# Fitting a nanobody to a dynein light chain

How does a binder cover exposed nonpolar side chains while satisfying the polar groups between them? This site on a dynein light chain from a Sordariomyceta fungus mixes methionine and leucine with charged residues and open backbone, so displacing water has both benefits and costs. Every structure here is predicted, and each verdict on binding comes from scoring the modelled interface, not from measurement.

Target sequence: MPGQNEKEAVPSKDQVDAQVKSADMSDEMQQEAIEIAQEAMLKFNIEKDIAQHIKKTFDDRKGPTWHCIVGRNFGSFVTHETKHFIYFYLGHCAILLFKTQ

Starting nanobody (VHH): QVQLVESGGGLVQAGGSLRLSCAASGLTSSLGLMAWFRRAPGKEREFVAAINLVFDVTYYADSVKGRFTISRDHAKNTVSLQMNSLRPEDTAVYYCAARGKSSLRFTLDEDSFDYWGQGTRVTVSA

A model of the two together, with the target as the first chain:
């Protein structure tokens, strides 16, 4: 349940399933990453297949080279191209997506 | 074998709320996705909402986003649809549907679902 100070009785603007934990990325691209991840989770039930779908979709639309990690509980530290990094949760799943060169 | 039973339908005035429930029984550990569909009088059955049972990720038709919330109770093998801000256009028979983790069909079209409930009637009066 979202915890908050009784503002917004209906959290229609908050995505219940998505929580951005860290980002260096435009708002538009962050929303696109979330939408593509939601699509991947409709099609696939295995983390590596979800990661592959997200990475390949971003490579196709935004140019290479993107990297994606999907899992429930992991630590990470990566170097990324400026404005091309997001780490977010979707449901119980952590998603790291970033671009290099 | 999976059986789905809907409950919670009824008559409500516009602007009101209802909560539908879908109880799943049988080989429920084999399920990967559960969804709600609806059929209004004279119309085709349409997708309303779905929940991925592996990651708890939710999906909504544009017409219900912000008003309807799908959720599940892991302990009871139930999926619920909280319907707020109801409109006369939401009047329909609501069906619970499910598909297995091993399904090769992975769209939100009704043909992608293997198991269906009998439906529960929701009527929203002006």
């Amino acid at each position: 349940m979202p915890g908050q100070n009784e503002k917004e009785a209906v959290p229609s603007k908050d995505q219940v399933d998505a929580q951005v934990k860290s980002a260096d990325m435009s708002d538009e691209m962050q929303q696109e990453a979330i939408e593509i991840a939601q699509e991947a989770m409709l099609k696939f039930n295995i983390e590596k297949d979800i990661a592959q779908h997200i990475k390949k979709t971003f490579d196709d639309r935004k140019g290479p080279t993107w990297h994606c990690i999907v899992g429930r509980n992991f630590g990470s530290f990566v170097t990324h191209e400026t404005k091309h990094f997001i780490y977010f949760y979707l449901g119980h799943c952590a998603i790291l997506l970033f671009k290099t060169q | 074998q999976v059986q789905l039973v809907e409950s919670g339908g009824g008559l409500v005035q516009a602007g009101g709320s209802l909560r539908l429930s879908c109880a799943a029984s049988g080989l429920t550990s084999s399920l990967g996705l559960m969804a709600w569909f609806r059929r209004a009088p004279g119309k085709e059955r349409e997708f309303v909402a779905a929940i991925n049972l592996v990651f708890d990720v939710t999906y909504y038709a544009d017409s219900v986003k912000g008003r309807f919330t799908i959720s599940r109770d892991h302990a009871k093998n139930t999926v619920s649809l909280q319907m707020n801000s109801l409109r006369p256009e939401d009047t329909a028979v609501y069906y619970c549907a499910a598909r297995g983790k091993s399904s090769l069909r992975f769209t939100l079209d009704e043909d992608s679902f293997d198991y269906w409930g009998q439906g529960t009637r929701v009527t929203v009066s002006a």

Numbering runs sequentially along each chain, without an antibody scheme. Initially, the binder's CDR2 makes most of the contacts, with F55 among target M41, N45, E47, I50, R72 and C93, while CDR3 meets target L42, K43 and N45. Each candidate edits the incumbent, the best binder so far, and is compared with it.

## F55W

F55W raises computed binding and becomes the incumbent. Tryptophan keeps the packing against target E47, I50, R72 and C93 and the backbone hydrogen bond with H92. It trades packing against target M41 and N45 for packing against H92 and a hydrogen bond to the N45 backbone. The larger indole ring probably fills this site better.

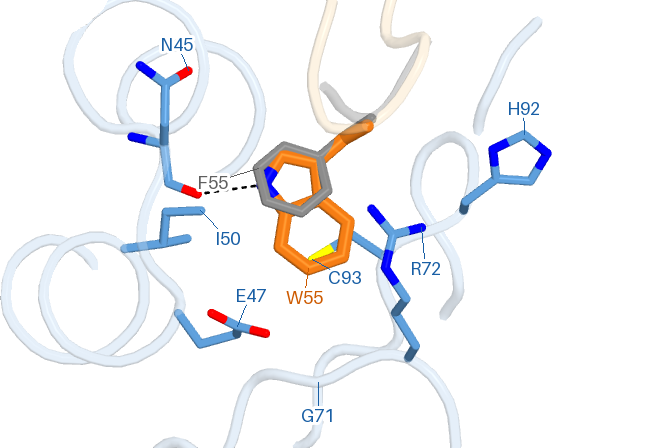
F55W is shown with the old side chain in gray, the new one in orange, and target N45, E47, I50, R72, H92 and C93 in blue. The close-ups each come from a single predicted structure, whose polar contacts are dashed; the text counts only contacts that most of the models share.

## W55Y + K101P

With W55Y + K101P, computed binding falls sharply. Tyrosine hydrogen-bonds to target E47 and reaches M41, but loses I50 and the bond to N45. Binder residue 101 only grazes target N45, before and after. The binder also shifts position, and this pair cannot separate the smaller ring from proline's backbone constraint.

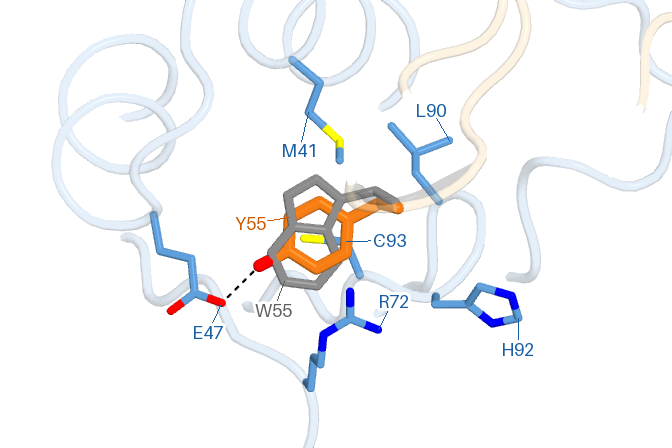
W55Y appears near target M41, E47, R72 and H92, with the old binder laid onto the new pose.

## K101L

K101L leaves computed binding about level and is not kept. Where lysine brushes target N45, leucine packs against it and adds a backbone hydrogen bond. Extra contacts need not bring a net gain.

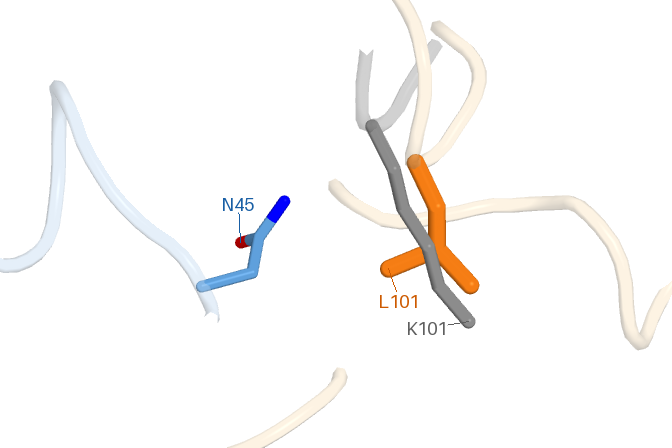
K101L is shown beside target N45.

## F106W

Computed binding holds steady with F106W, so the incumbent stays. Either ring at this CDR3 position rests against target K43, and the larger one finds no new partner.

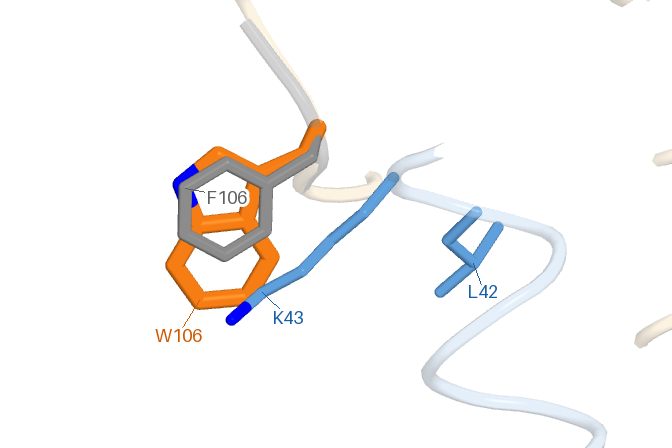
F106W appears by target L42 and K43, with the old binder laid onto the new pose.

## G32A + L108N

G32A + L108N lowers computed binding. Residue 32, in CDR1, remains at the fringe of target N45. In CDR3, asparagine still meets target L42, but a polar amide is plausibly a poorer partner for it than leucine. This candidate alone cannot assign the loss.

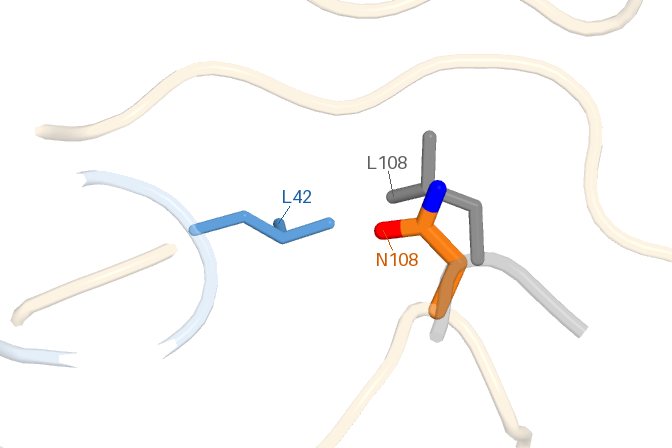
L108N is shown next to target L42.

## Y59M + R99I

Computed binding goes down with Y59M + R99I. Methionine packs against target E39 and L42 but cannot replace tyrosine's hydrogen bond to the Q38 backbone. Isoleucine loses arginine's bond to the target L42 backbone and finds no lasting contact.

The binder moves, gaining bonds from its N52 and W55 to the backbones of target L42 and F44, while its W55 and D56 lose their bonds to target H92. The replaced donors may help hold the original orientation.

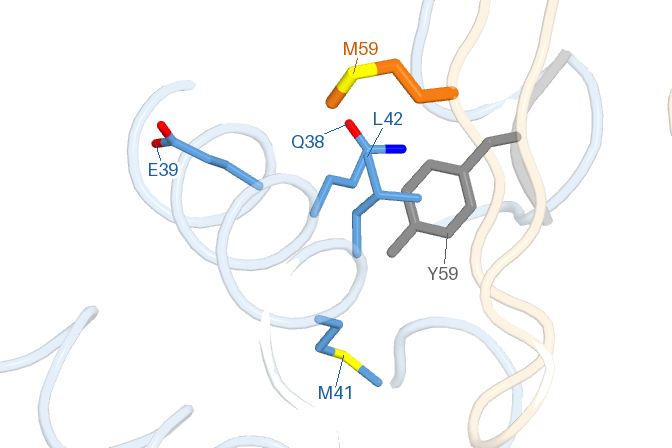
Y59M is shown among target Q38, E39, M41 and L42.

## N52D + Y59E

N52D + Y59E sends computed binding far down. In the incumbent, N52 and Y59 hydrogen-bond to the backbones of target M41 and Q38, respectively. The candidate cannot be placed reliably, so its contacts are unknown. One likely difficulty is that carboxylates cannot donate hydrogen bonds to backbone carbonyls.

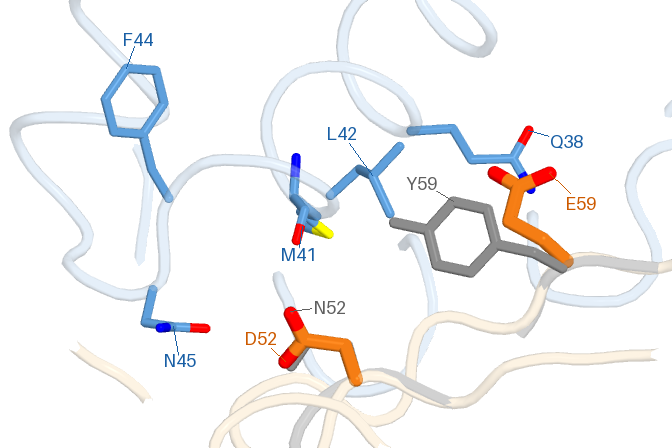
Y59E and N52D appear near target Q38, M41 and L42, with the candidate laid onto the earlier design's pose.

## W55Y

On its own, W55Y reduces computed binding. Tyrosine gains packing against target M41 and a hydrogen bond to E47, but gives up packing against E47 and I50 and the bond to N45. A hydroxyl apparently does not make up for the broader indole. The steeper fall with W55Y + K101P suggests that proline carries its own cost there.

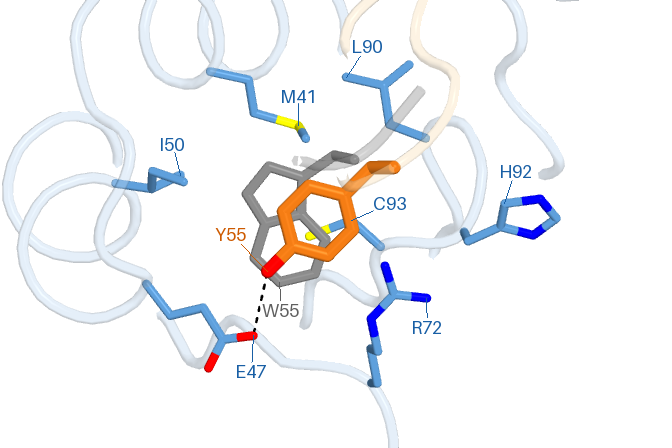
W55Y is shown among target M41, E47, I50, R72 and H92.

## K101L + F106K

Computed binding goes up with K101L + F106K, and both edits join F55W in the incumbent. Leucine makes fuller contact with target N45, while the new lysine lies against target K43 as phenylalanine did.

Since K101L alone changes little, the gain seems to need F106K, by itself or in combination. Lysine can pack through its methylene groups, but the contacts do not explain an advantage beside another positive charge.

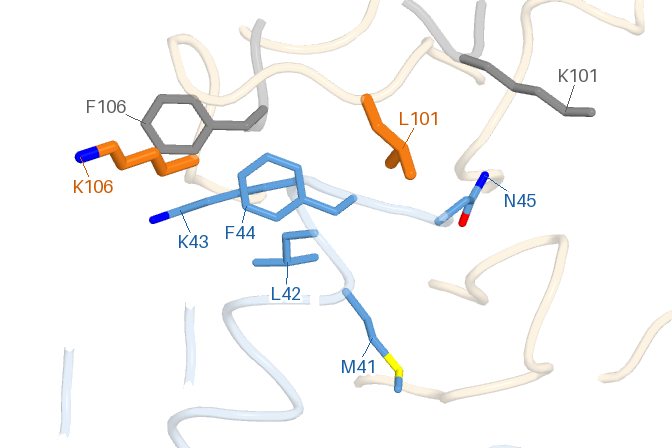
F106K and K101L are shown along target L42, K43, F44 and N45.

## V54T + W55F

V54T + W55F brings computed binding down. Threonine keeps the backbone hydrogen bond to target R72 and adds a bond to N45, while phenylalanine loses packing against target M41 and H92. The result fits the earlier preference for tryptophan, though threonine's share is unknown.

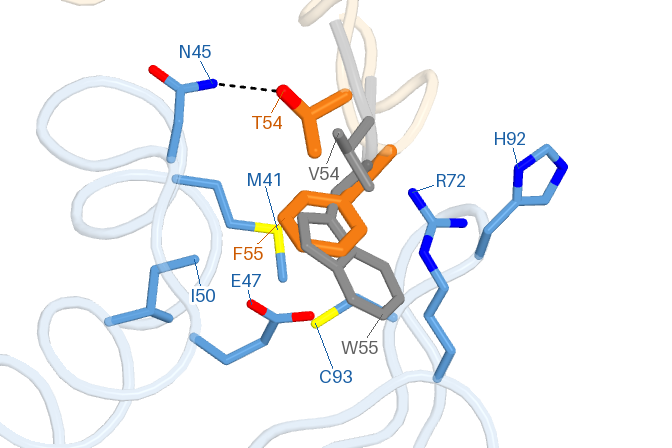
W55F and V54T are shown with target M41, N45, E47, R72 and H92.

## T58W + L108T

A large drop in computed binding follows T58W + L108T. Binder T58 hydrogen-bonds to target D17 through both backbone and side chain, whereas tryptophan merely leans on it. In CDR3, threonine loses leucine's contact with target L42, and binder K106 leaves target K43. Separate parts of the interface suffer, and either edit could dominate.

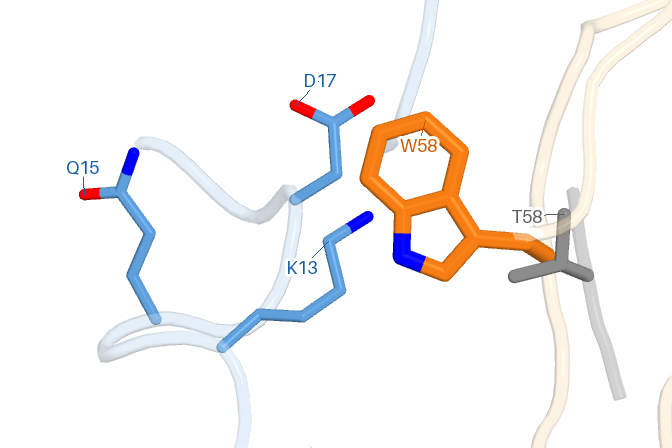
T58W is shown near target K13, Q15 and D17.

## G32A

G32A alone makes no clear difference to computed binding and is set aside. Glycine has no persistent contact, and alanine only skims target N45. This points toward L108N as the cause of the loss with G32A + L108N, although the incumbent has since changed.

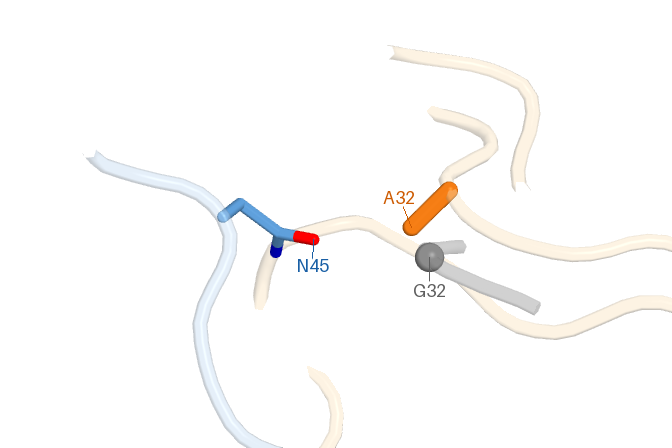
G32A is shown near target N45.

## W55Y + K106A

With W55Y + K106A, computed binding drops steeply. Tyrosine again bonds to target E47 and loses I50. Alanine still touches target K43, while binder T58 stops packing against target D17. The fall exceeds that of W55Y alone on the earlier incumbent, hinting that lysine's length or charge matters at binder position 106.

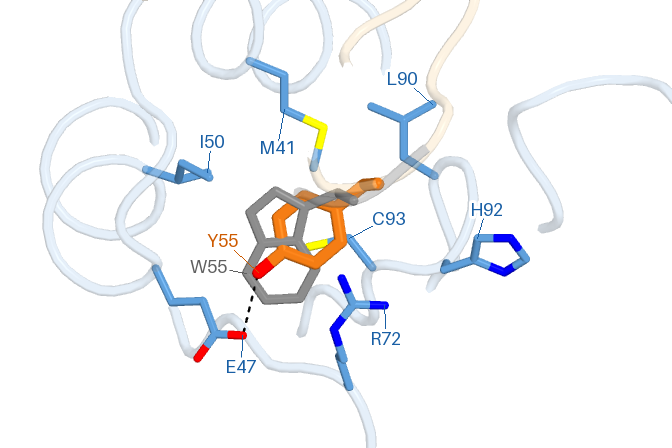
W55Y is shown with target M41, E47, I50, H92 and C93.

## W55F + L101R

W55F + L101R also cuts computed binding heavily. Phenylalanine loses packing against target R72 and H92, and arginine replaces leucine's packing against target N45 with a backbone hydrogen bond. Binder T58 again loses its packing against target D17. The combined loss of close contact may explain the fall.

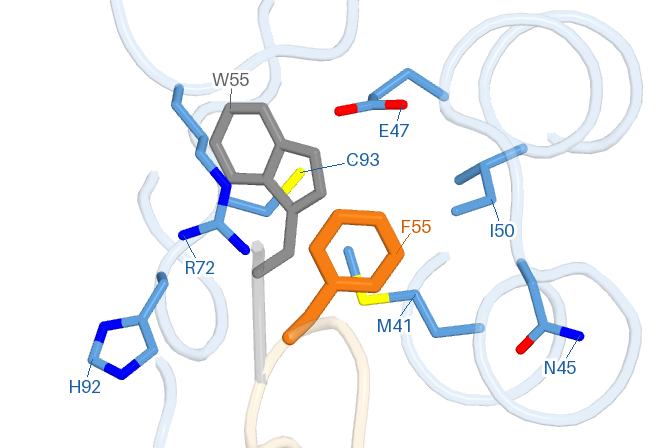
W55F is shown among target M41, E47, I50, R72 and H92.

## L33I

Computed binding declines with L33I. Both isomers at this CDR1 position have only glancing contact with target L42, so the contacts offer no explanation.

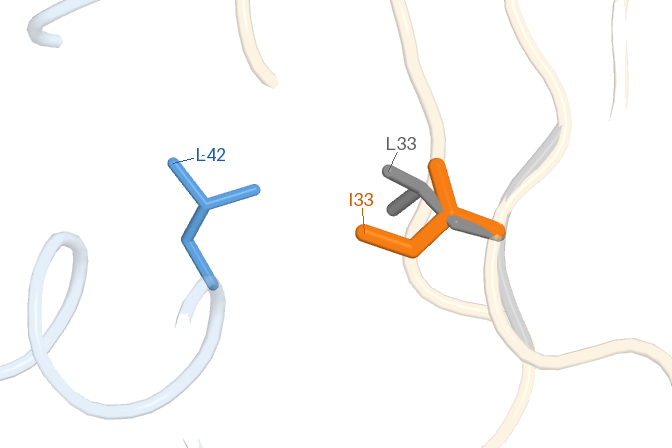
L33I appears beside target L42, with the old binder laid onto the new pose.

## V54I + T107G

V54I + T107G lifts computed binding, and both edits enter the incumbent. Isoleucine preserves the backbone bond to target R72 and adds packing against N45, although binder W55 loses target I50. Binder residue 107 has no stable target contact in either form. The added carbon may improve the fit, or glycine may let CDR3 relax, but neither edit is tested alone.

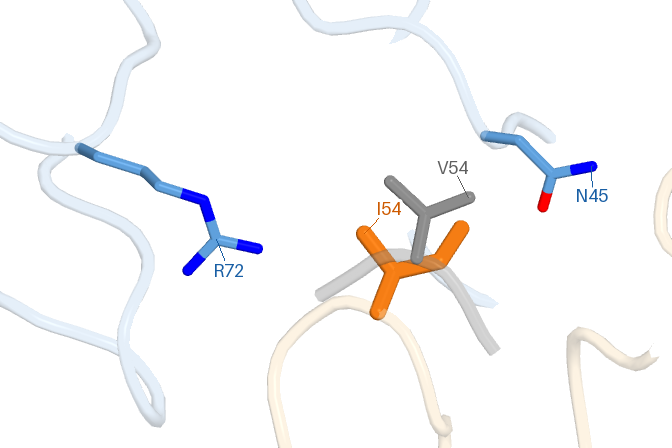
V54I is shown with target N45 and R72.

## R99K + L108V

Under R99K + L108V, computed binding goes down. Lysine keeps the charge but loses arginine's bond to the target L42 backbone, and valine scarcely reaches that leucine. The binder resettles, bringing its L33 against target L42 and its L104 against target N45. Meanwhile its L101 loses a backbone bond to target N45, and its K106 leaves target K43. Even conservative edits may cost necessary reach.

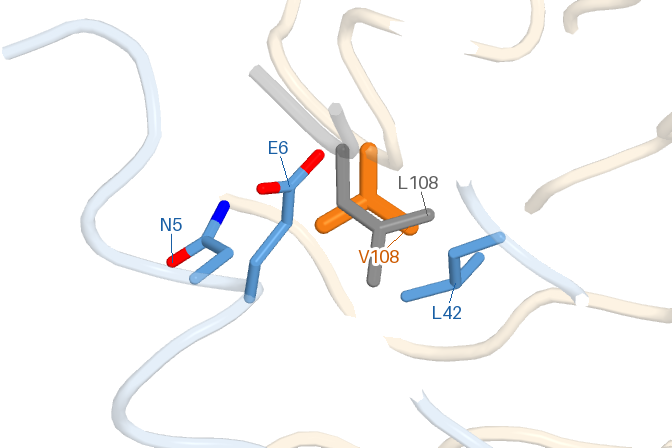
L108V appears with target N5, E6 and L42, with the old binder laid onto the new pose.

## D56P

D56P drives computed binding far down. Aspartate packs against target H92 and hydrogen-bonds to it, while the proline candidate yields no trustworthy pose. Proline removes both the carboxylate and the backbone NH and may distort CDR2, so the cause remains open.

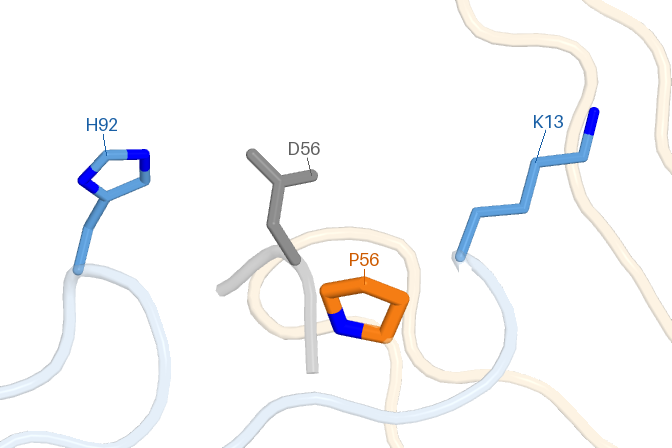
D56P is shown near target K13 and H92.

## W55F

W55F by itself lowers computed binding, and the incumbent stands. Phenylalanine keeps the backbone bond with target H92 and regains I50, but loses packing against G71 and H92. This again suggests that the indole's breadth matters, even though tryptophan in this incumbent no longer bonds to target N45.

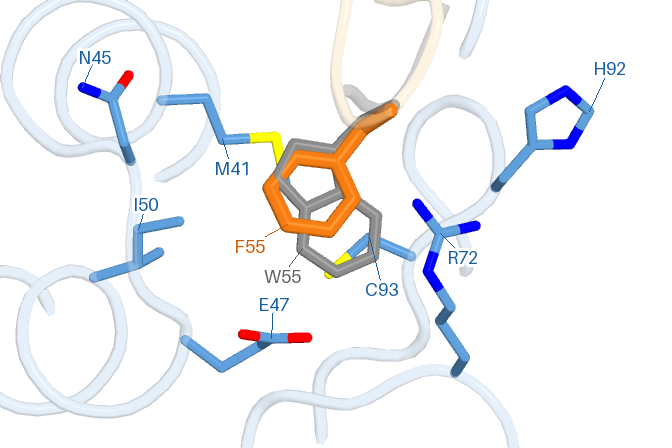
W55F is shown with target M41, E47, I50, R72, H92 and C93.

## The resulting design

The best design carries V54I + F55W + K101L + F106K + T107G. Its computed binding is far above that of the start, and its interface is predicted with moderate confidence.

Final sequence: QVQLVESGGGLVQAGGSLRLSCAASGLTSSLGLMAWFRRAPGKEREFVAAINLIWDVTYYADSVKGRFTISRDHAKNTVSLQMNSLRPEDTAVYYCAARGLSSLRKGLDEDSFDYWGQGTRVTVSA

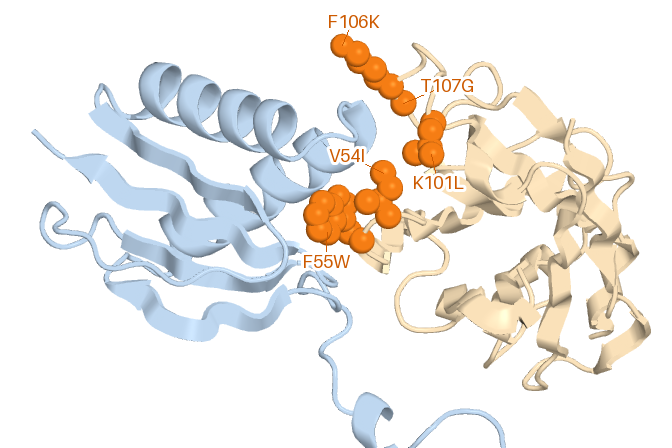
The whole complex shows the target in pale blue and the binder in pale orange, with side chains that differ from the start as orange spheres.

## What this target wants

The predictions favor an interface centred on CDR2, with tryptophan at binder position 55 spanning target M41, E47, R72, H92 and C93. Beside it, aliphatic I54 meets target N45, and the binder's unedited V57 covers target M41 and L90.

Around this core, the models favor keeping well-placed hydrogen-bonding groups: binder T58 for target D17, binder D56 for target H92, and binder N52, Y59 and R99 for the backbone of the target helix. In CDR3, they favor leucine at 108 against target L42. Binder L101 with K106, and I54 with G107, are supported only as pairs.

The predictions argue against smaller rings at binder position 55, isoleucine at 33 and proline at 56. With less certainty, because the edits come in pairs, they also disfavor proline at 101, acids at 52 and 59, bulk at 58, and shorter side chains at 99 or 108.